# Fitting an Antibody to Ribosomal Protein uL22

This site on large ribosomal subunit protein uL22 poses a problem of mixed chemistry. Its largely helical surface places nonpolar side chains, which favor burial, beside lysines, glutamates and asparagines, which need polar partners when water is displaced. The binder was an antibody Fv. All structures and binding effects described here were computed, and none was tested experimentally.

Target sequence: MENKTAKAYLRYVRISPRKVQIVCDLIRGKDAGTAMAILMQTHKSASEPLQKLLKSAVANAENNFGMDPSKLVVSEVFATPGPILKRMMPRAQGRAYRINKRTSHVTLAVTEKA

Starting Fv: VH: QVQLQESGPGLVKPSETLSLTCTVSGGSISSGFYYWGWIRQPPGKGLEWIGSIYGGRDTKYNPSLKSRVTISVDTSKNQFSLKMNSMTAADTAVYYCARESYNPTGKYVLEEDTFVGYWGQGTLVTVSS VL: QSALTQPPSVSGAPGQRVAISCTGSSANIGAGNDVHWYQQLPRTAPKLLIYGENNRPSGVPDRFSGSQSGTSASLVITGLQPEDEADYFCQSYDSSLSAQVFGTGTKVTVL

Predicted complex (target, then binder):
Amino acid sequence: MENKTAKAYLRYVRISPRKVQIVCDLIRGKDAGTAMAILMQTHKSASEPLQKLLKSAVANAENNFGMDPSKLVVSEVFATPGPILKRMMPRAQGRAYRINKRTSHVTLAVTEKA
Amino acid sequence: QVQLQESGPGLVKPSETLSLTCTVSGGSISSGFYYWGWIRQPPGKGLEWIGSIYGGRDTKYNPSLKSRVTISVDTSKNQFSLKMNSMTAADTAVYYCARESYNPTGKYVLEEDTFVGYWGQGTLVTVSS
Amino acid sequence: QSALTQPPSVSGAPGQRVAISCTGSSANIGAGNDVHWYQQLPRTAPKLLIYGENNRPSGVPDRFSGSQSGTSASLVITGLQPEDEADYFCQSYDSSLSAQVFGTGTKVTVL
Repeated sequence: MENKTAKAYLRYVRISPRKVQIVCDLIRGKDAGTAMAILMQTHKSASEPLQKLLKSAVANAENNFGMDPSKLVVSEVFATPGPILKRMMPRAQGRAYRINKRTSHVTLAVTEKA
Repeated sequence: QVQLQESGPGLVKPSETLSLTCTVSGGSISSGFYYWGWIRQPPGKGLEWIGSIYGGRDTKYNPSLKSRVTISVDTSKNQFSLKMNSMTAADTAVYYCARESYNPTGKYVLEEDTFVGYWGQGTLVTVSS
Repeated sequence: QSALTQPPSVSGAPGQRVAISCTGSSANIGAGNDVHWYQQLPRTAPKLLIYGENNRPSGVPDRFSGSQSGTSASLVITGLQPEDEADYFCQSYDSSLSAQVFGTGTKVTVL
């Protein structure tokens, strides 16, 4: 009740859930500023999408709920499987080749501490 | 509460350089969550985005102005600045500094999709001899 | 020559509904970029009114709502109040101009 929470979502991220979850684990429980600093120095494919997601959650917290961004903590962050994207890769000899691309849905919540 | 305040000269001679500073209070310019930008409004007219800076060094400028605009940050003073060269009478306007937020609700995730959450009070800059 | 065009003015009596259109192109609203709206009271700086098509920031009355479809957006004010007399601007990102673009502005007059 006294802790306010704001969420943000990314859908259809073209990175596997396992790869996203590894980066999620780095920022879970951190204050928002520390989480952003970690993401900006982390050189993994999921880092940039999670930076966007964190910015989104902070923007929601501040603009929709009137929260103080300096008091926000990443209270929840996780990836779930999205659709598998099926593609046909053309080959020089006329043979097509199927490629499966995993996607993720990513949720991030920030909570205002008193 | 975050507040933005423009400072600088109200009068600039033609061909000279405008230099404006925005002082940020109630929040840190180095937080990493925001773009810091400049927007102008000629008297009685609409708004024109000039440019923004993110992370203290990643600048984006309106291409129509890019050749004569520089935006920079001074984190030690919690300030960011606009320099605009070769001023003309057409550049007479109210200049606003701005804190921009990434749009969290877009159908597609676009880092260029920002909105202005906080505006400075505005400072009139007149270009006249 | 603005990439986002608005009617110069609209008017309504107190309590009435007014709508402000914002017409763009395939390079901005039509590319799926959201529209943001600002209210500018006389002799003041603009203030954020709607972001992300239809999200109201904390403190903005629920009589303000937004929508967008195709290459156009609309701001609707229901239950028009005298304090709503102001200029209103839409904004979106334009990928062909590589710039944030603002609409031409609409003055709302309360009769």

The prefixes H: and L: mark the antibody's heavy and light chains, each numbered sequentially; unprefixed residues belong to the target. Each variant was compared with the baseline, the best design up to that point.

## 1. Position H:54

The first variant had methionine in place of H:Tyr54, a CDR-H2 residue that grazed Met36, Met40, Gln51 and Lys55. The substitution lowered predicted affinity and was discarded. No reliable binding pose emerged. The tyrosine's light contacts did not explain this, although a flexible thioether may have been a poor substitute for a rigid, polar ring.

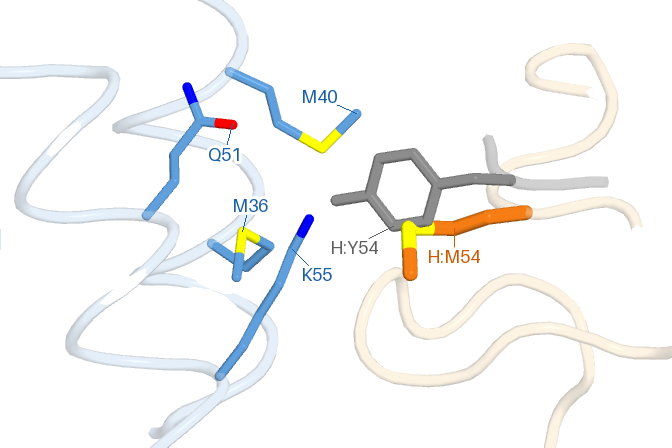
Methionine in place of H:Tyr54 near Met36, Met40, Gln51 and Lys55, with the old side chain gray, the new one orange and target residues blue. Each close-up shows one of several predicted models, with close polar atoms joined by dashes; the discussion ignores those that don't recur across predictions.

## 2. Position H:32

Proline was placed in CDR-H1 instead of H:Gly32, which brushed Met36 and Lys55. After this substitution, the antibody was predicted to bind more tightly, and the variant became the baseline. The proline packed against Met36. Its ring probably supplied nonpolar surface that glycine lacked, and may also have stiffened the loop.

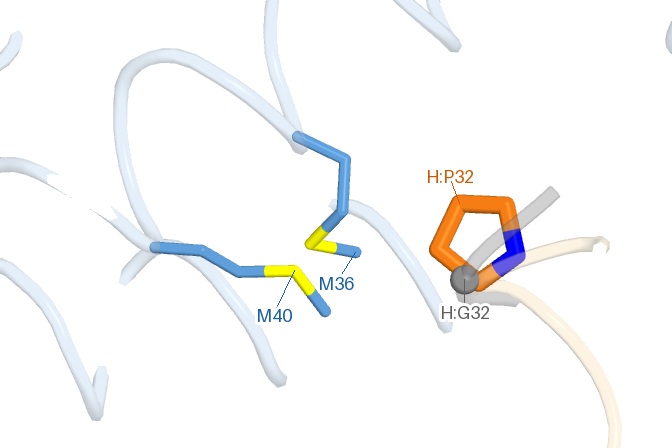
Proline in place of H:Gly32, beside Met36 and Met40.

## 3. Position H:110

Glutamate took the place of H:Leu110, a CDR-H3 residue without consistent target contact. For predicted binding, the change was beneficial, and it was carried forward.

The glutamate only grazed Lys52, but hydrogen bonds formed from H:Tyr35 to Lys55, from the H:Val109 backbone to Lys52, and from L:Tyr51 to Asn60. H:Pro104 lost its packing on Ala59. Negative charge near the lysines may have helped the loop settle.

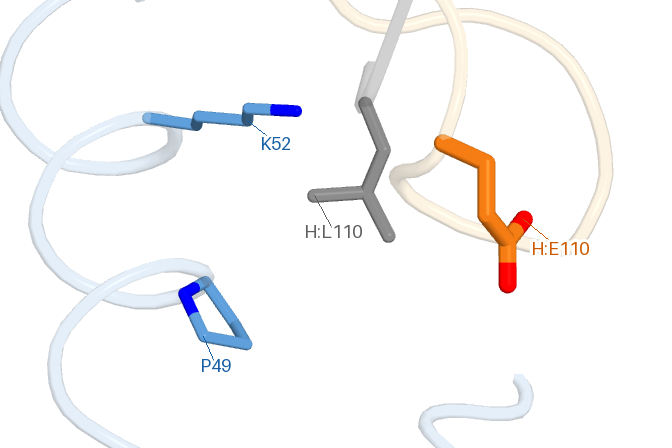
Glutamate in place of H:Leu110, near Pro49 and Lys52.

## 4. Position H:54

This variant had phenylalanine in place of H:Tyr54, which by now both packed against Lys55 and hydrogen-bonded to it. Predicted affinity fell sharply, so tyrosine stayed. Phenylalanine preserved the packing but could not make the hydrogen bond, and the bond from H:Tyr35 to Lys55 also disappeared. The two hydroxyls apparently worked together to hold the lysine.

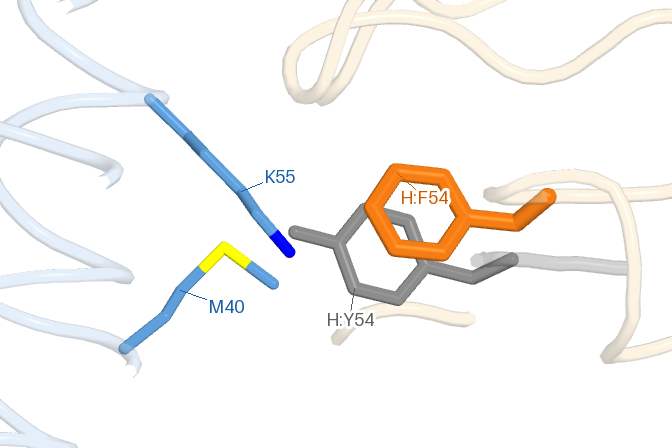
Phenylalanine in place of H:Tyr54, with Met40 and Lys55.

## 5. Position H:54

Arginine was tried in place of the same H:Tyr54, with its ring and hydroxyl against Lys55. The resulting antibody was expected to bind much more loosely and was set aside. Arginine brought positive charge close to Lys55, and H:Tyr35 again lost its hydrogen bond. Repulsion probably compounded the removal of an acceptor, which all three replacements at this position suggested was valuable.

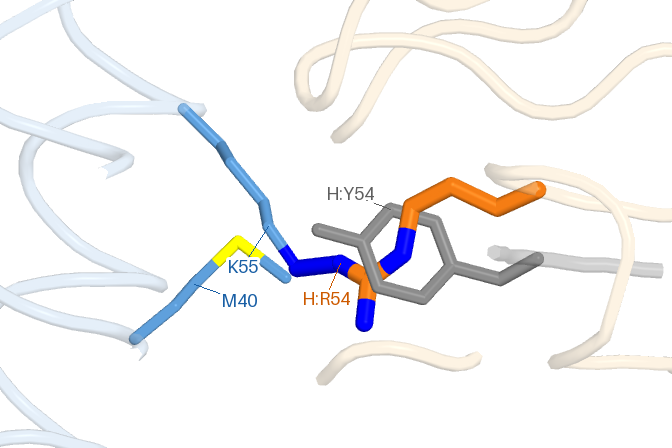
Arginine in place of H:Tyr54, with Met40 and Lys55.

## 6. Position H:33

Asparagine was introduced in place of H:Phe33, whose ring projected from CDR-H1 against Ala32, Gly33, Met36, Leu54, Lys55 and Val58. For modeled binding, this was strongly detrimental, and phenylalanine was retained. The variant had no dependable pose. A short, polar amide presumably could not fill this largely hydrophobic patch.

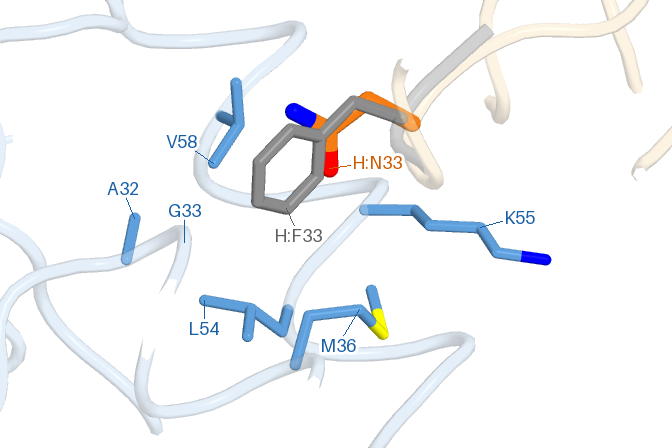
Asparagine in place of H:Phe33, laid onto the baseline's pose among Ala32, Gly33, Met36, Leu54, Lys55 and Val58.

## 7. Position H:33

Leucine in place of H:Phe33 presented an aliphatic side chain to the same patch. It greatly lowered predicted affinity and was not kept. Again, the antibody could not be placed with confidence. Hydrophobicity alone thus seemed insufficient, and the size and flat shape of the ring probably mattered.

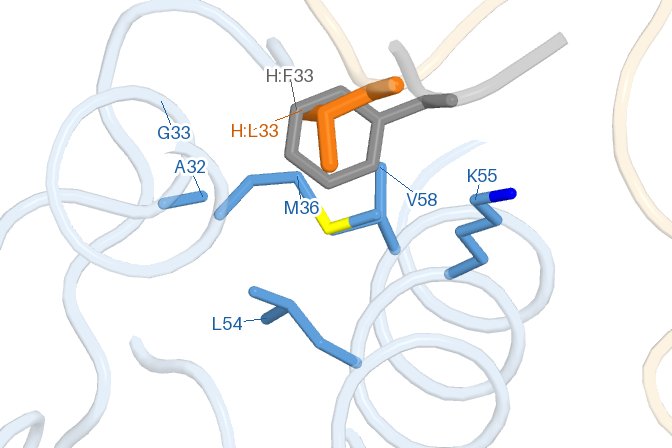
Leucine in place of H:Phe33, with Ala32, Gly33, Met36, Leu54, Lys55 and Val58.

## 8. Position L:56

Tyrosine was put in place of L:Arg56, a CDR-L2 residue in slight contact with Asn63 and Asn64. With this substitution, the antibody was predicted to bind far more tightly, and it became the baseline.

The tyrosine merely brushed Asn64. H:Tyr35 gained packing on Lys55, while H:Val109 lost its packing on Leu10 and H:Phe115 on Asn63. These shifts did not account for so large a gain, though shedding positive charge may have helped against a basic protein.

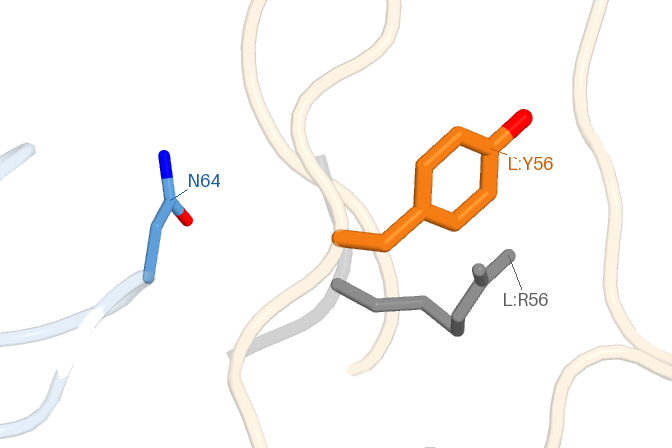
Tyrosine in place of L:Arg56, near Asn64.

## 9. Position H:111

This variant carried glutamine in place of H:Glu111, in CDR-H3, which at this stage only grazed Lys52. The substitution was roughly neutral for predicted binding, and the baseline stood. Glutamine made the same marginal contact, and H:Val109 regained its packing on Leu10. Charge at this peripheral position apparently contributed little.

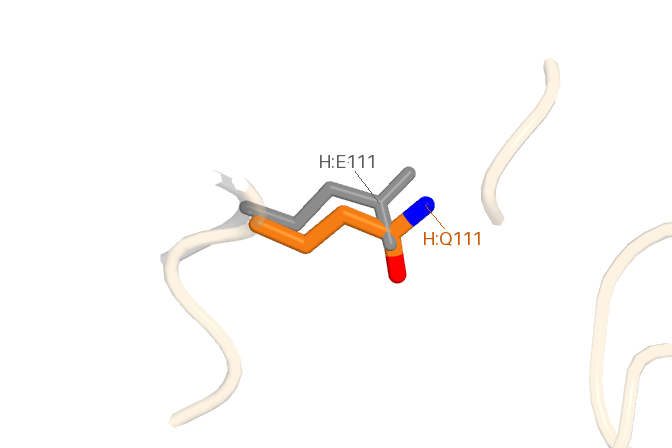
Glutamine in place of H:Glu111, with no target residue close enough to be drawn.

## 10. Position L:51

Tryptophan was substituted in place of L:Tyr51, a framework residue that hydrogen-bonded to Asn60 and Asn64 and packed against Asn63 and Asn64. Computed affinity dropped steeply, and the variant was discarded.

The indole packed against Ala59 and all three asparagines but hydrogen-bonded only to Asn64. H:Phe115 regained contact with Asn63, whereas H:Glu112 lost a salt bridge to Lys52, H:Tyr35 its packing on Lys55, and H:Val109 its packing on Pro49. The larger ring may have shifted the whole interface.

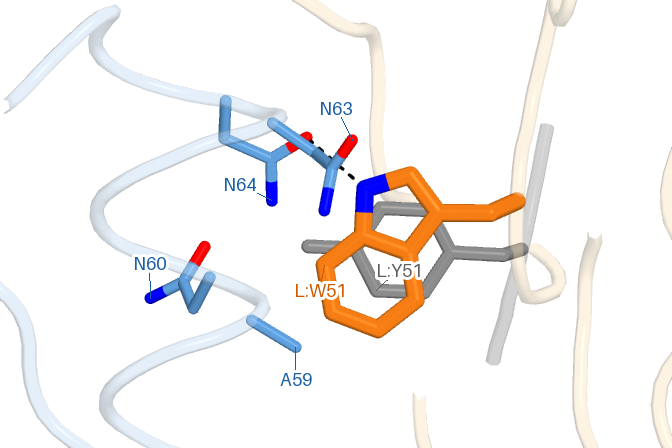
Tryptophan in place of L:Tyr51, with Ala59, Asn60, Asn63 and Asn64.

## 11. Position H:35

Phenylalanine in place of H:Tyr35 removed the hydroxyl from a CDR-H1 residue that packed against and hydrogen-bonded to Lys55. Afterward, the antibody was expected to bind more loosely, so tyrosine remained.

The new ring scarcely reached Lys55, and H:Val109 no longer packed on Pro49. H:Pro104 gained packing on Asn60, and hydrogen bonds joined H:Tyr108 to Glu48 and the backbones of H:Gly106 and Arg11. These apparently could not repay the weakened hold on the lysine.

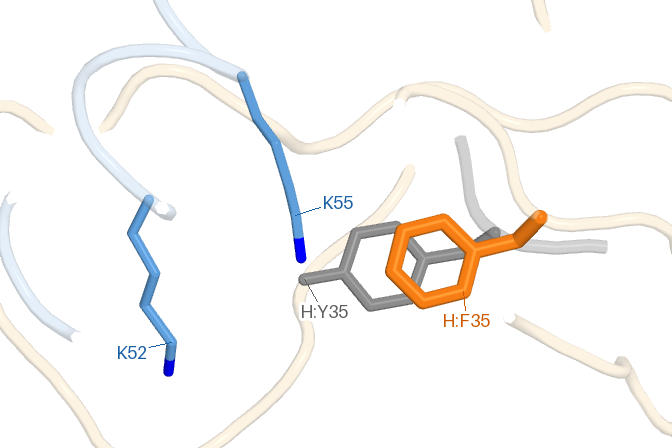
Phenylalanine in place of H:Tyr35, near Lys52 and Lys55.

## 12. Position H:104

Isoleucine was tried in place of H:Pro104, which rested against Ser56 from CDR-H3. The effect on predicted binding was about neutral, and proline was kept. Isoleucine reached Leu10 and Leu53 as well as Ser56, and H:Phe115 packed on Asn63. The added burial may have been offset by the loss of proline's rigidity.

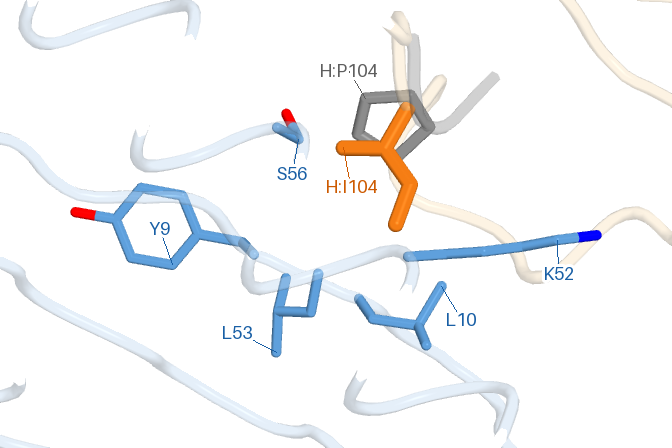
Isoleucine in place of H:Pro104, with Tyr9, Leu10, Lys52, Leu53 and Ser56.

## 13. Position H:99

This variant had tyrosine in place of H:Arg99, which formed a salt bridge with Glu62 from the base of CDR-H3. The substitution reduced predicted affinity and was dropped.

Tyrosine packed against and hydrogen-bonded to Glu62. H:Tyr34 gained packing on Glu62 and Pro69, and H:Tyr108 bonded to Glu48, but H:Tyr35 and H:Val109 lost their packing on Lys55 and Pro49, respectively. A neutral hydroxyl was probably a poorer partner for the carboxylate than arginine had been.

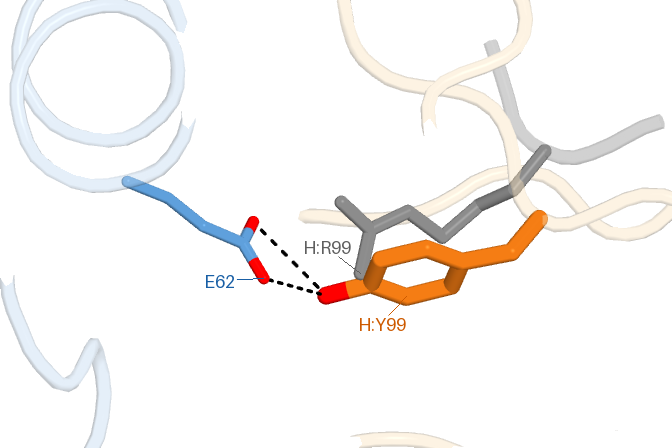
Tyrosine in place of H:Arg99, beside Glu62.

## 14. Position H:101

Valine went in place of H:Ser101, a CDR-H3 residue that lightly touched Ala59 and Asn63. The antibody was then predicted to bind less tightly, and serine was retained.

Valine packed on Ala59, H:Tyr34 on Glu62 and H:Pro104 on Asn60, while H:Gly106 formed a backbone hydrogen bond with Arg11. However, packing was again lost between H:Tyr35 and Lys55 and between H:Val109 and Pro49. The branched side chain may have nudged the loop into a less favorable position.

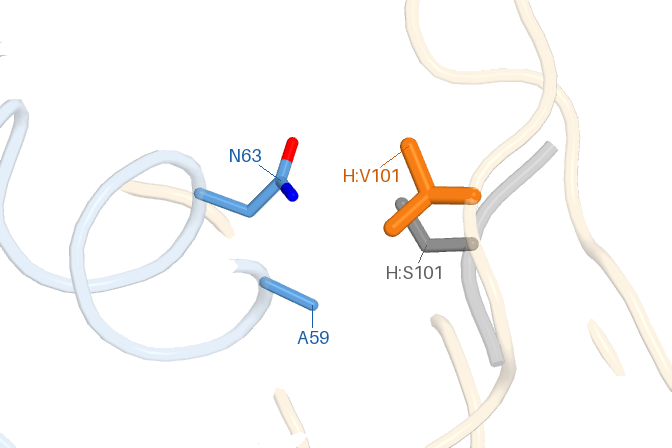
Valine in place of H:Ser101, near Ala59 and Asn63.

## What this target wants from a binder

The best design combined proline in place of H:Gly32, glutamate in place of H:Leu110 and tyrosine in place of L:Arg56. Its interface was modeled with confidence, and its predicted binding was far stronger than that of the starting antibody.

Final Fv: VH: QVQLQESGPGLVKPSETLSLTCTVSGGSISSPFYYWGWIRQPPGKGLEWIGSIYGGRDTKYNPSLKSRVTISVDTSKNQFSLKMNSMTAADTAVYYCARESYNPTGKYVEEEDTFVGYWGQGTLVTVSS VL: QSALTQPPSVSGAPGQRVAISCTGSSANIGAGNDVHWYQQLPRTAPKLLIYGENNYPSGVPDRFSGSQSGTSASLVITGLQPEDEADYFCQSYDSSLSAQVFGTGTKVTVL

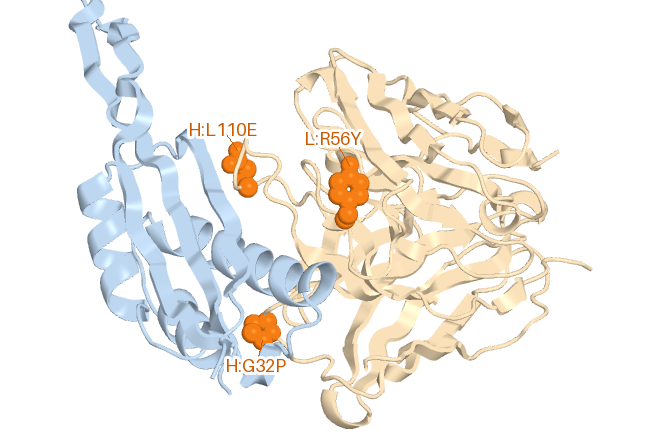
The final complex, with the target pale blue, the antibody pale orange and the side chains that differ from the start as orange spheres.

The predictions favored an aromatic ring at H:33 on the hydrophobic patch, with proline at H:32 against Met36 and Met40. They favored tyrosines at H:35 and H:54 to hold Lys55, arginine at H:99 opposite Glu62, and tyrosine at L:51 between Asn60 and Asn64. At the margins, glutamate suited H:110, tyrosine suited L:56, and H:104 and H:111 each tolerated a substitution.

Other modeled contacts were never tested by substitution. H:Tyr102, H:Val109 and H:Glu112 surrounded Lys52, H:Tyr34 bonded to Glu62, L:Asn55 to Asn64, and the L:Ser58 backbone to Asn63.

The predictions argued against shrinking H:33, removing the hydroxyls around Lys55 or placing positive charge beside it, giving up the Glu62 salt bridge, and adding bulk at L:51 or H:101. Additional contacts did not improve predicted binding when they came at the expense of well-matched ones.